The target is a bacterial YCII-related domain-containing protein, or one domain of it: MRFMMLMIPLGYENAPPDVQLDPERVAAMMRYNEALKDAGVLITLDGLHPPSMGARVSFATGVPVVTDGPFVEAKEVLGGYWMIEVASREEAIAWAKKCPASPNEIIEIRQVQEMSDFPPDVQQAAAGLEELKK

The starting binder is a nanobody of 120 residues: QLQLQESGPGLVKPSETLSLTCTVSGGSILTSGYLWSWIRQPPGKGLEWIGHINSSRNTYYNPSLKNRVTISVDTSKNQFSLKLSSVTAADTAVYYCARLTGHMFAIDSRGQGTLVTVSS

Here is the predicted structure of the unmutated complex.
Amino acid sequence: MRFMMLMIPLGYENAPPDVQLDPERVAAMMRYNEALKDAGVLITLDGLHPPSMGARVSFATGVPVVTDGPFVEAKEVLGGYWMIEVASREEAIAWAKKCPASPNEIIEIRQVQEMSDFPPDVQQAAAGLEELKK
Amino acid sequence: QLQLQESGPGLVKPSETLSLTCTVSGGSILTSGYLWSWIRQPPGKGLEWIGHINSSRNTYYNPSLKNRVTISVDTSKNQFSLKLSSVTAADTAVYYCARLTGHMFAIDSRGQGTLVTVSS
């Protein structure tokens, strides 16, 4: 089962491009990331720039509208993620609990959809498309 | 694709300065949002973060090493360097240069590593 662990640093919605760093947290986080790798559960991870460097595309008006960040009403924005492969939701939660996160950081755990989660007709359509590409 | 390559002496005498250079190709050290970092692995131990420099030339050092560490950049050569002063046998390790992603401190790319031995 694949899960995303989504890092949500509270206050990141207003963060400048230059991040203030706690050197002790750098070392602890690097050890945590190595533990995920050594256990064979880490697929990938990455950090995200703050919303001030991002954009949104909305479709509510019937045409695409671009809005540059930061986003005035945005709360609980992403600062980064891990993708992990584990046996259960409980195992994903157990890994998240080990993170040396700050008191103002939240890890949201979300299961990644697999093809087997879709109806058989969706699976058959995807297989038919691959055959047509031959 | 981004590549990092360590270079420098493999043998350093006690009390001298360890000096390494990381050459970056396939990307720019001026790209914002990354931490250009030195890490090491002493024999039989885990990874130890030494320090890093960002695109704005701000440096951050491991507090256990901070008085001995200098990290600098040479933008004309797309390189960043480590100086670790007053070395002892405890500084014997495999030294890696790496690019870390900001808030997560994820190792995005890493060099192959270079062994530095501190010995008389």

The site spans target helices bearing Val26, Met29 and Met30, strands bearing Met7, Leu45 and Trp82, and nearby loops. The nanobody's third complementarity-determining region (CDR3) reaches the strands, while its framework Trp49 rests against the helical surface. Residues are numbered sequentially along each chain, not by an antibody scheme.

All structures and binding outcomes described here come from computation rather than experiment. Each step makes substitutions in the template, the best binder so far, and these are carried forward only if predicted binding improves.

## Step 1: Position 33

The substitution p.Gly33Tyr replaces a CDR1 glycine that grazes target His49. It is predicted to weaken binding. No reliable bound arrangement emerges, so contacts cannot explain the loss.

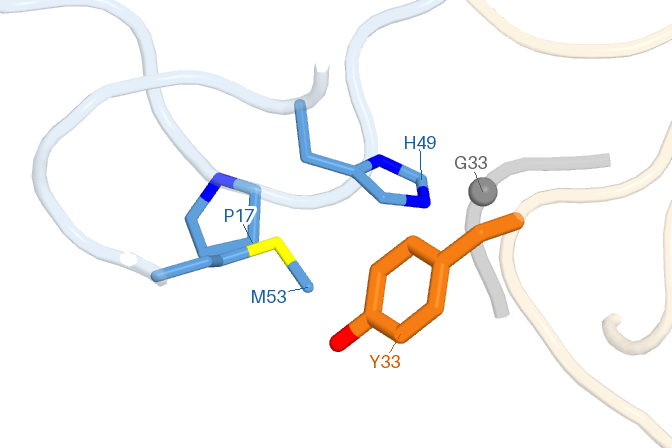
The p.Gly33Tyr substitution beside target Pro17, His49 and Met53, with the old residue gray, the new one orange and the target's residues blue. Each close-up shows one of several predicted models, with close polar atoms joined by dashes; the text counts only contacts that most of the models share.

## Step 2: Positions 60 and 101

Here p.Tyr60Asn in CDR2 accompanies p.Thr101Ser in CDR3. The tyrosine lightly touches target Val19 and Leu21, and the threonine target Asp46 and Gly47. In the model, this binder performs about like the template, which is retained. Asn60 meets target Pro23 and hydrogen-bonds to Gln20 and the Leu21 backbone, while Ser101 bonds to the target Gly47 backbone. These bonds may only repay the cost of displacing water.

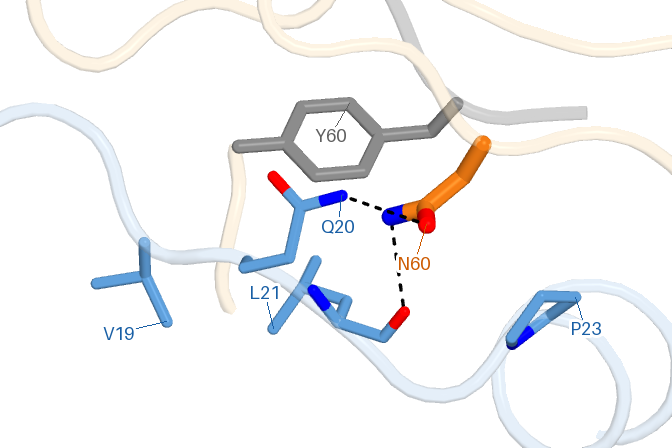
The p.Tyr60Asn substitution with target Val19, Gln20, Leu21 and Pro23.

## Step 3: Positions 54 and 104

This step combines p.Asn54Glu and p.Met104Ile. Asn54 in CDR2 skims target Asp18, whereas Met104 in CDR3 nestles among target Met7, Asp46, Gly47, Gly80, Tyr81 and Trp82. The predicted effect is reduced binding, with no dependable placement. Isoleucine's branch near the backbone may fit poorly, or glutamate may repel target Asp18.

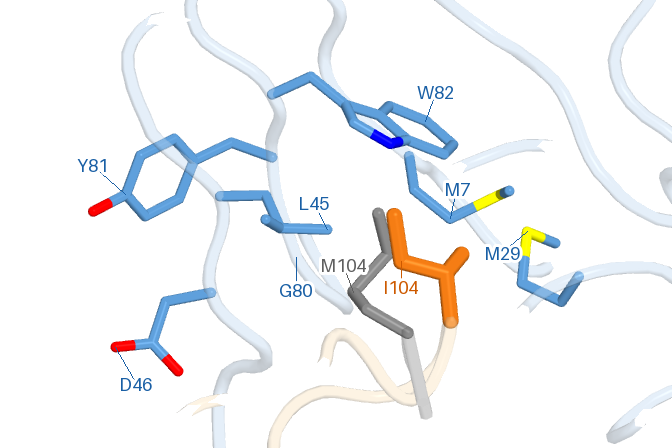
The p.Met104Ile substitution, laid onto the template's pose, with target Met7, Tyr81 and Trp82.

## Step 4: Position 104

Alone, p.Met104Leu replaces the same methionine against the target strands. The predicted change in binding is negligible, and the template stands. Leucine keeps the contacts with target Met7, Gly80, Tyr81 and Trp82 and the backbone hydrogen bond to target Asn33, suggesting that a similarly sized hydrophobic residue suffices.

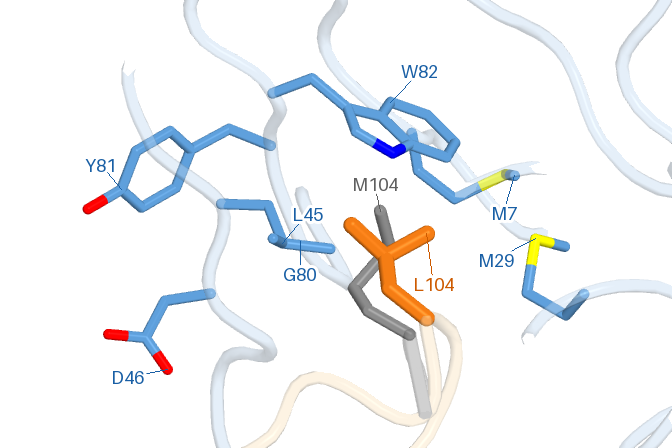
The p.Met104Leu substitution with target Met7, Gly80, Tyr81 and Trp82.

## Step 5: Positions 32, 60 and 104

Now p.Met104Leu comes with p.Ser32Asp and p.Tyr60Lys. Ser32 in CDR1 brushes target His49 and Met53, as Tyr60 does target Val19 and Leu21. The variant is expected to bind less tightly than the template, and its placement is uncertain. Because leucine alone is tolerated, one or both newly charged residues are the likelier cause.

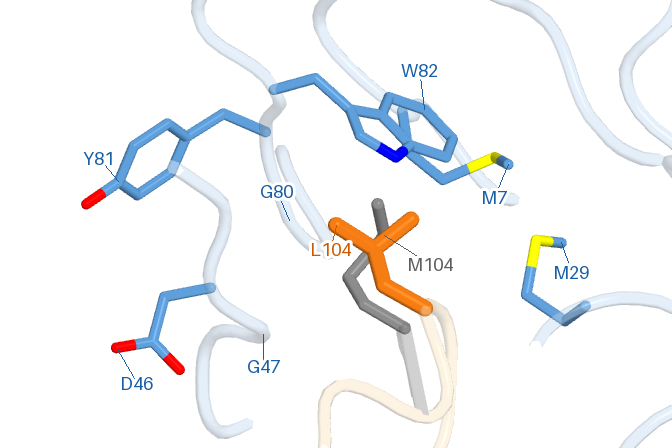
The p.Met104Leu substitution among target Met7, Met29, Gly47 and Trp82.

## Step 6: Position 103

The substitution p.His103Phe removes a CDR3 histidine that lies against target Pro9 and hydrogen-bonds to Glu105. It weakens predicted binding and leaves the complex poorly defined. Phenylalanine cannot make that bond, and its larger, rigid ring may not fit well enough to compensate.

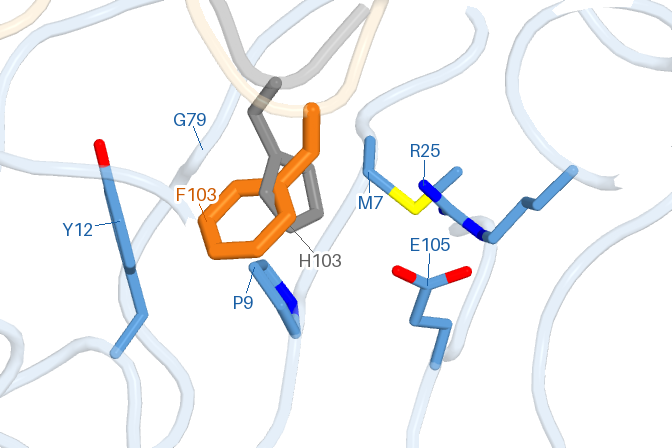
The p.His103Phe substitution with target Pro9, Tyr12 and Glu105.

## Step 7: Position 106

With p.Ala106Ile, a small CDR3 side chain touching target Leu45 becomes larger. The modelled binder underperforms the template. No convincing pose is found, perhaps because there is little room beside the target strand.

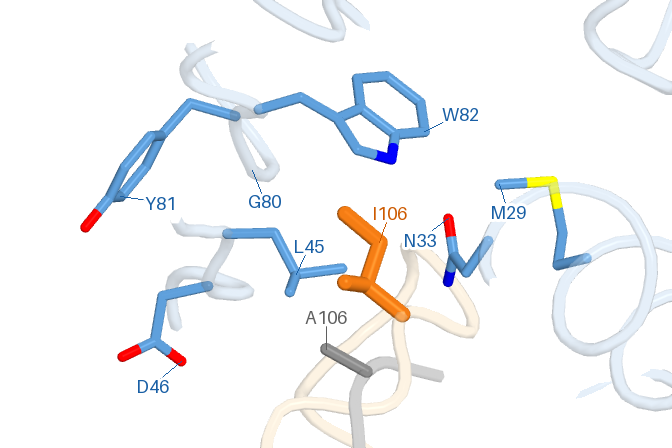
The p.Ala106Ile substitution with target Asn33, Leu45 and Asp46.

## Step 8: Positions 56 and 106

The pair p.Ser56Thr and p.Ala106Glu alters a CDR2 serine grazing target Asp18 and the alanine against target Leu45. Its computed effect is to reduce binding, with no clear bound geometry. Glutamate could crowd the site or repel target Asp46, although its effect is not isolated.

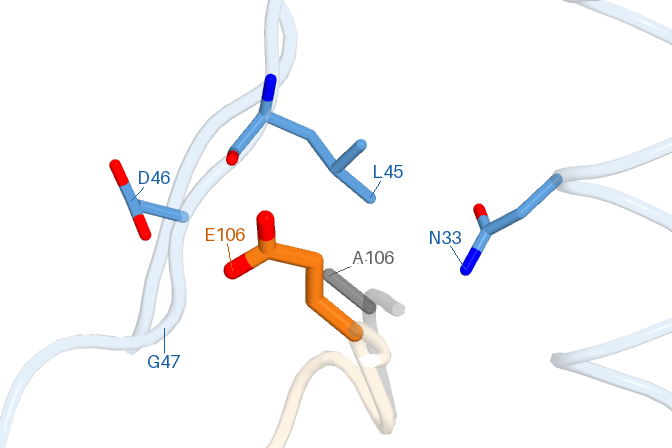
The p.Ala106Glu substitution with target Asn33, Leu45, Asp46 and Gly47.

## Step 9: Positions 33 and 102

Two glycines change in p.Gly33Tyr and p.Gly102Tyr. The first just reaches target His49, and the second, in CDR3, has no lasting contact. Predicted binding moves upward, and the variant becomes the template.

Tyr33 lies against target Pro16, Pro17, His49, Pro50 and Met53, and Tyr102 against target Val19 and Leu21. Binder His103 gains contact with target Tyr12 but loses its bond to Glu105. Aromatic rings plausibly suit these proline-rich, largely nonpolar loops. Since p.Gly33Tyr alone is unfavorable, the gain appears to need Tyr102, acting independently or with Tyr33.

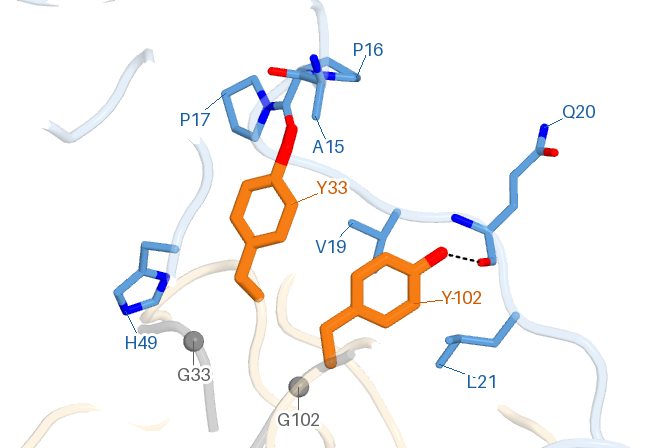
The p.Gly33Tyr and p.Gly102Tyr substitutions with target Pro16, Pro17, Val19, Leu21 and His49.

## Step 10: Position 101

The substitution p.Thr101Tyr enlarges a residue now resting on target Gly47. The variant is predicted to bind less tightly than the template. Tyr101 keeps that contact and hydrogen-bonds to target Asp46, but binder His103 loses touch with target Gly79. The ring may disturb the seating of CDR3.

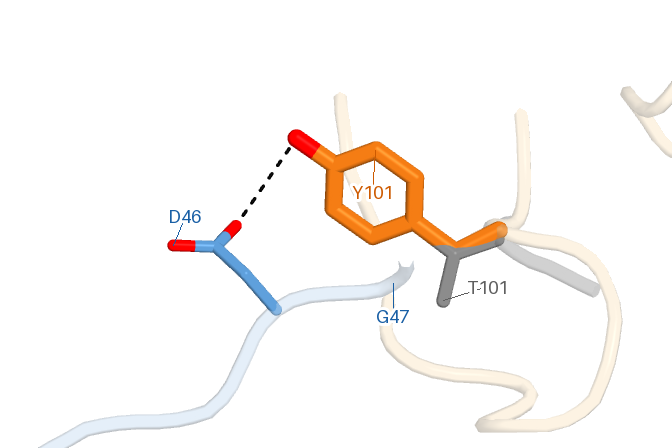
The p.Thr101Tyr substitution with target Asp46 and Gly47.

## Step 11: Positions 57, 58 and 60

CDR2 receives p.Arg57Gly, p.Asn58Ser and p.Tyr60Asn. Of the old residues, only Tyr60 steadily touches the target, at Leu21. The combination strengthens predicted binding, and all three enter the template. Asn60 hydrogen-bonds to the target Leu21 backbone and meets Pro23, while Gly57 and Ser58 form no persistent contacts. The bond may help, but Asn60 also appears in the neutral variant of step 2, so loop flexibility or context may matter.

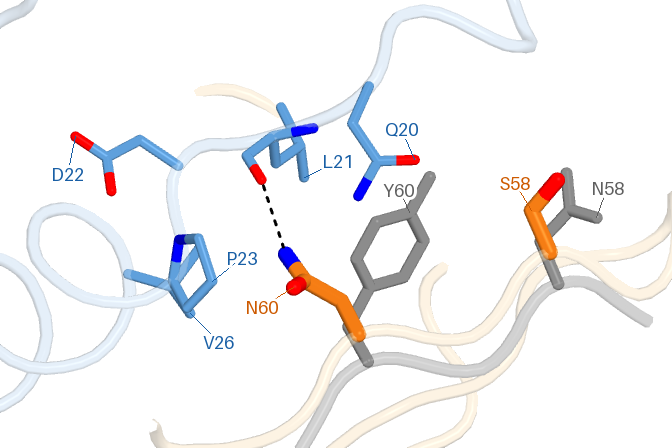
The p.Tyr60Asn and p.Asn58Ser substitutions with target Gln20, Leu21 and Pro23.

## Step 12: Position 33

In p.Tyr33Trp, the outgoing tyrosine hydrogen-bonds to the target Ala15 backbone and touches Ala15, Pro16, Pro17, Pro50 and Met53. The modelled binder outperforms the template and replaces it. Tryptophan gives up the bond and the target Met53 contact but reaches target Tyr12, suggesting that a broad aromatic face matters more here than a hydroxyl.

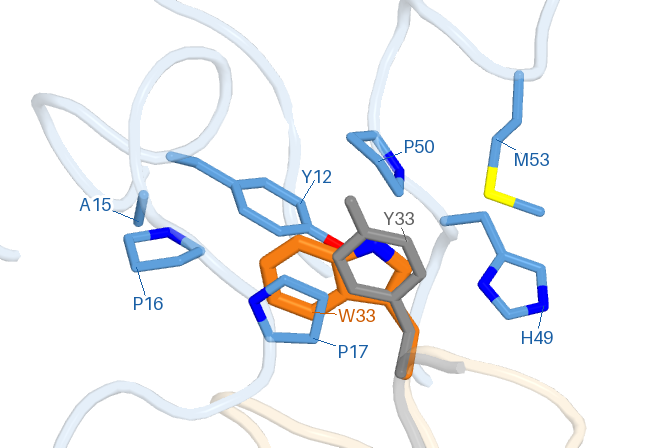
The p.Tyr33Trp substitution with target Tyr12, Ala15, Pro16, Pro17 and Pro50.

## Step 13: Position 103

The substitution p.His103Asp replaces a histidine now touching target Pro9, Tyr12 and Gly79. The predicted result is a large reduction in binding, without a trustworthy pose. A carboxylate is probably costly to bury here, particularly near target Glu105.

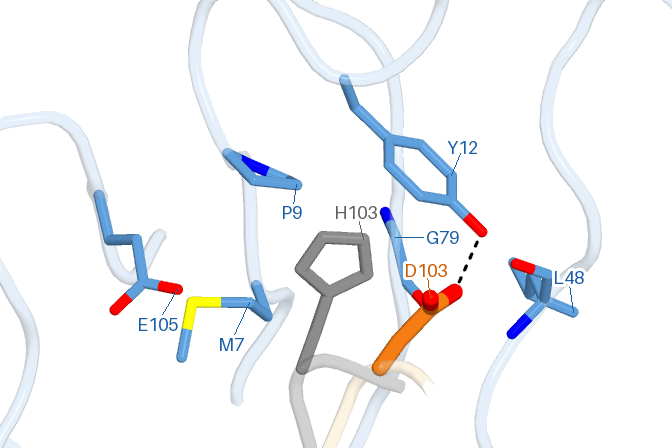
The p.His103Asp substitution with target Pro9, Tyr12, Gly79 and Glu105.

## Step 14: Positions 33, 60 and 103

The reversions p.Trp33Gly and p.Asn60Tyr accompany p.His103Gly. On the target, Trp33 covers Tyr12 and the loop prolines, Asn60 bonds to the Leu21 backbone, and His103 meets Pro9, Tyr12 and Gly79. Predicted binding moves sharply downward, and the binder cannot be reliably placed. Lost packing is a likely cause, though no single substitution can be blamed.

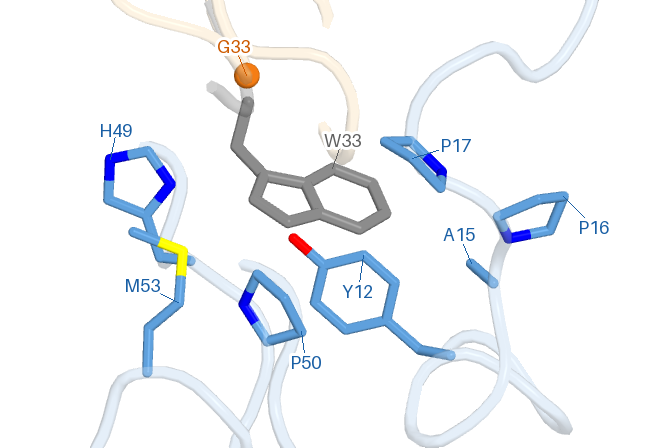
The p.Trp33Gly substitution with target Tyr12, Pro16, Pro17 and Pro50.

## Step 15: Positions 101 and 104

Here p.Thr101Tyr joins p.Met104Leu, replacing the threonine on target Gly47 and the methionine among target Met7, Gly80, Tyr81 and Trp82. This variant is expected to bind less tightly than the template. Tyr101 touches target Gly47 and His49, and Leu104 adds target Leu45 to the methionine's contacts. These contacts do not explain the decline, but steps 4 and 10 point toward the tyrosine.

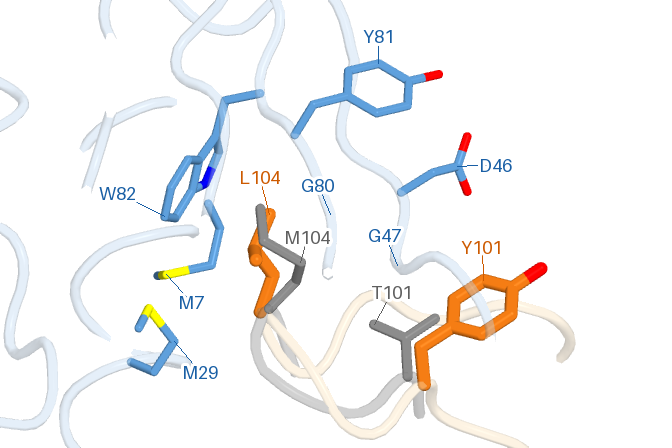
The p.Met104Leu and p.Thr101Tyr substitutions with target Met7, Gly47 and Trp82.

## Step 16: Positions 32 and 33

The substitutions p.Ser32Thr and p.Trp33Lys replace a serine skimming target His49 and the tryptophan spanning target Tyr12, Ala15, Pro16, Pro17 and Pro50. They greatly weaken predicted binding. Thr32 makes no stable contact, Lys33 retains only target Pro50, and binder Tyr102 loses a hydrogen bond to the target Pro17 backbone. Loss of the aromatic surface is the likeliest reason, though the substitutions are not tested separately.

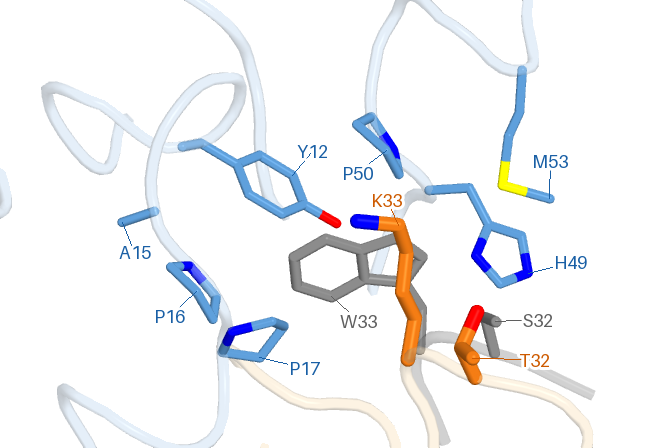
The p.Trp33Lys and p.Ser32Thr substitutions with target Tyr12, Pro17, His49 and Pro50.

## Step 17: Position 103

With p.His103Ile, an aliphatic residue replaces the histidine against target Pro9, Tyr12 and Gly79. This binder is predicted to outperform the template and takes its place. Isoleucine keeps the same partners. Binder Trp33 exchanges target Ala15 for Met53, and binder Met104 and Ala106 gain target Gly47 and Asp46, respectively. With histidine's hydrogen bond already gone, a compact nonpolar residue may seat the loop better.

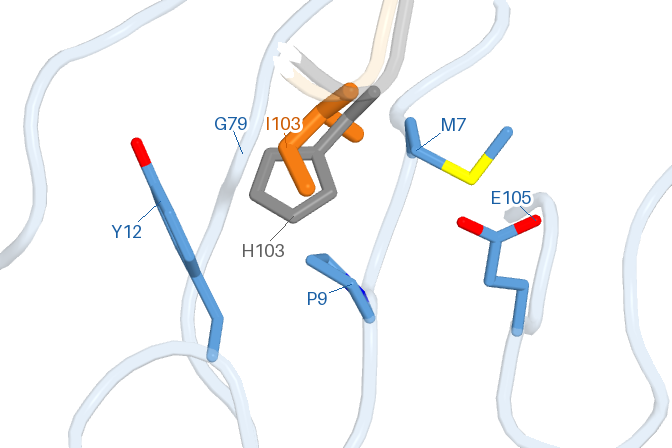
The p.His103Ile substitution with target Pro9, Tyr12 and Gly79.

## Step 18: Positions 54 and 104

The pair p.Asn54His and p.Met104His replaces an asparagine brushing target Pro17 and Asp18 and the methionine lodged against the target strands. Its computed effect is a large loss of binding, with no credible complex. A polar ring probably suits the methionine's hydrophobic surroundings poorly, although His54 may contribute.

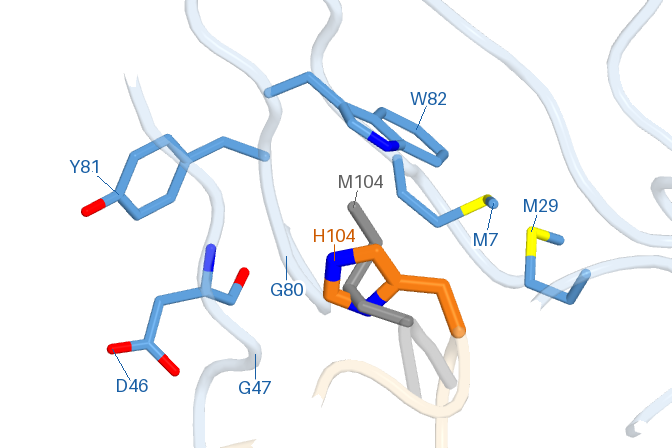
The p.Met104His substitution with target Met7, Met29, Tyr81 and Trp82.

## The resulting design

The best design comes from step 17 and carries p.Gly33Trp, p.Arg57Gly, p.Asn58Ser, p.Tyr60Asn, p.Gly102Tyr and p.His103Ile. It is predicted to bind far better than the starting nanobody, through a confidently modelled interface.

Its sequence is: QLQLQESGPGLVKPSETLSLTCTVSGGSILTSWYLWSWIRQPPGKGLEWIGHINSSGSTNYNPSLKNRVTISVDTSKNQFSLKLSSVTAADTAVYYCARLTYIMFAIDSRGQGTLVTVSS

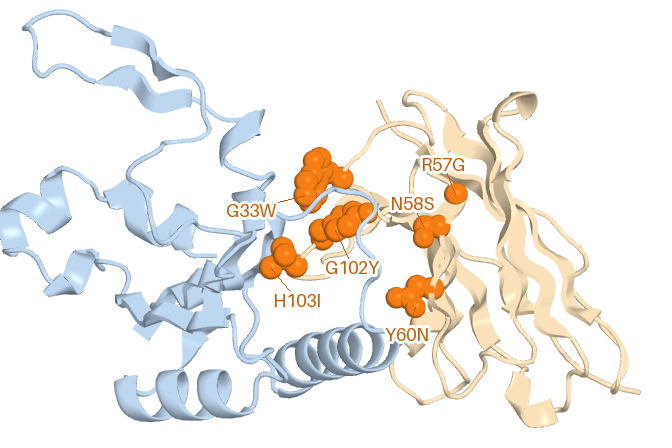
The whole final complex, with the target pale blue, the binder pale orange and side chains that differ from the start as orange spheres.

The predictions favor a binder that covers the target's loops with aromatic rings: tryptophan at position 33 against target Tyr12 and the prolines, together with tyrosine at 102 against target Pro17 and Leu21. Facing the strands, they favor isoleucine at 103, methionine or possibly leucine at 104, and small residues at 101 and 106. Asparagine at 60, favored alongside Gly57 and Ser58, supplies a hydrogen bond to the target backbone. Binder Trp49 and Phe105 cover the helical surface, although neither is varied.

The predictions disfavor aspartate or phenylalanine at binder position 103, tyrosine at 101, isoleucine at 106, and tyrosine at 33 while 102 remains glycine. With less certainty, because the evidence comes from combined substitutions, they also argue against charges at 32, 33, 60 or 106, and against isoleucine or histidine at 104. Overall, they favor well-fitted nonpolar surface more consistently than added hydrogen bonds.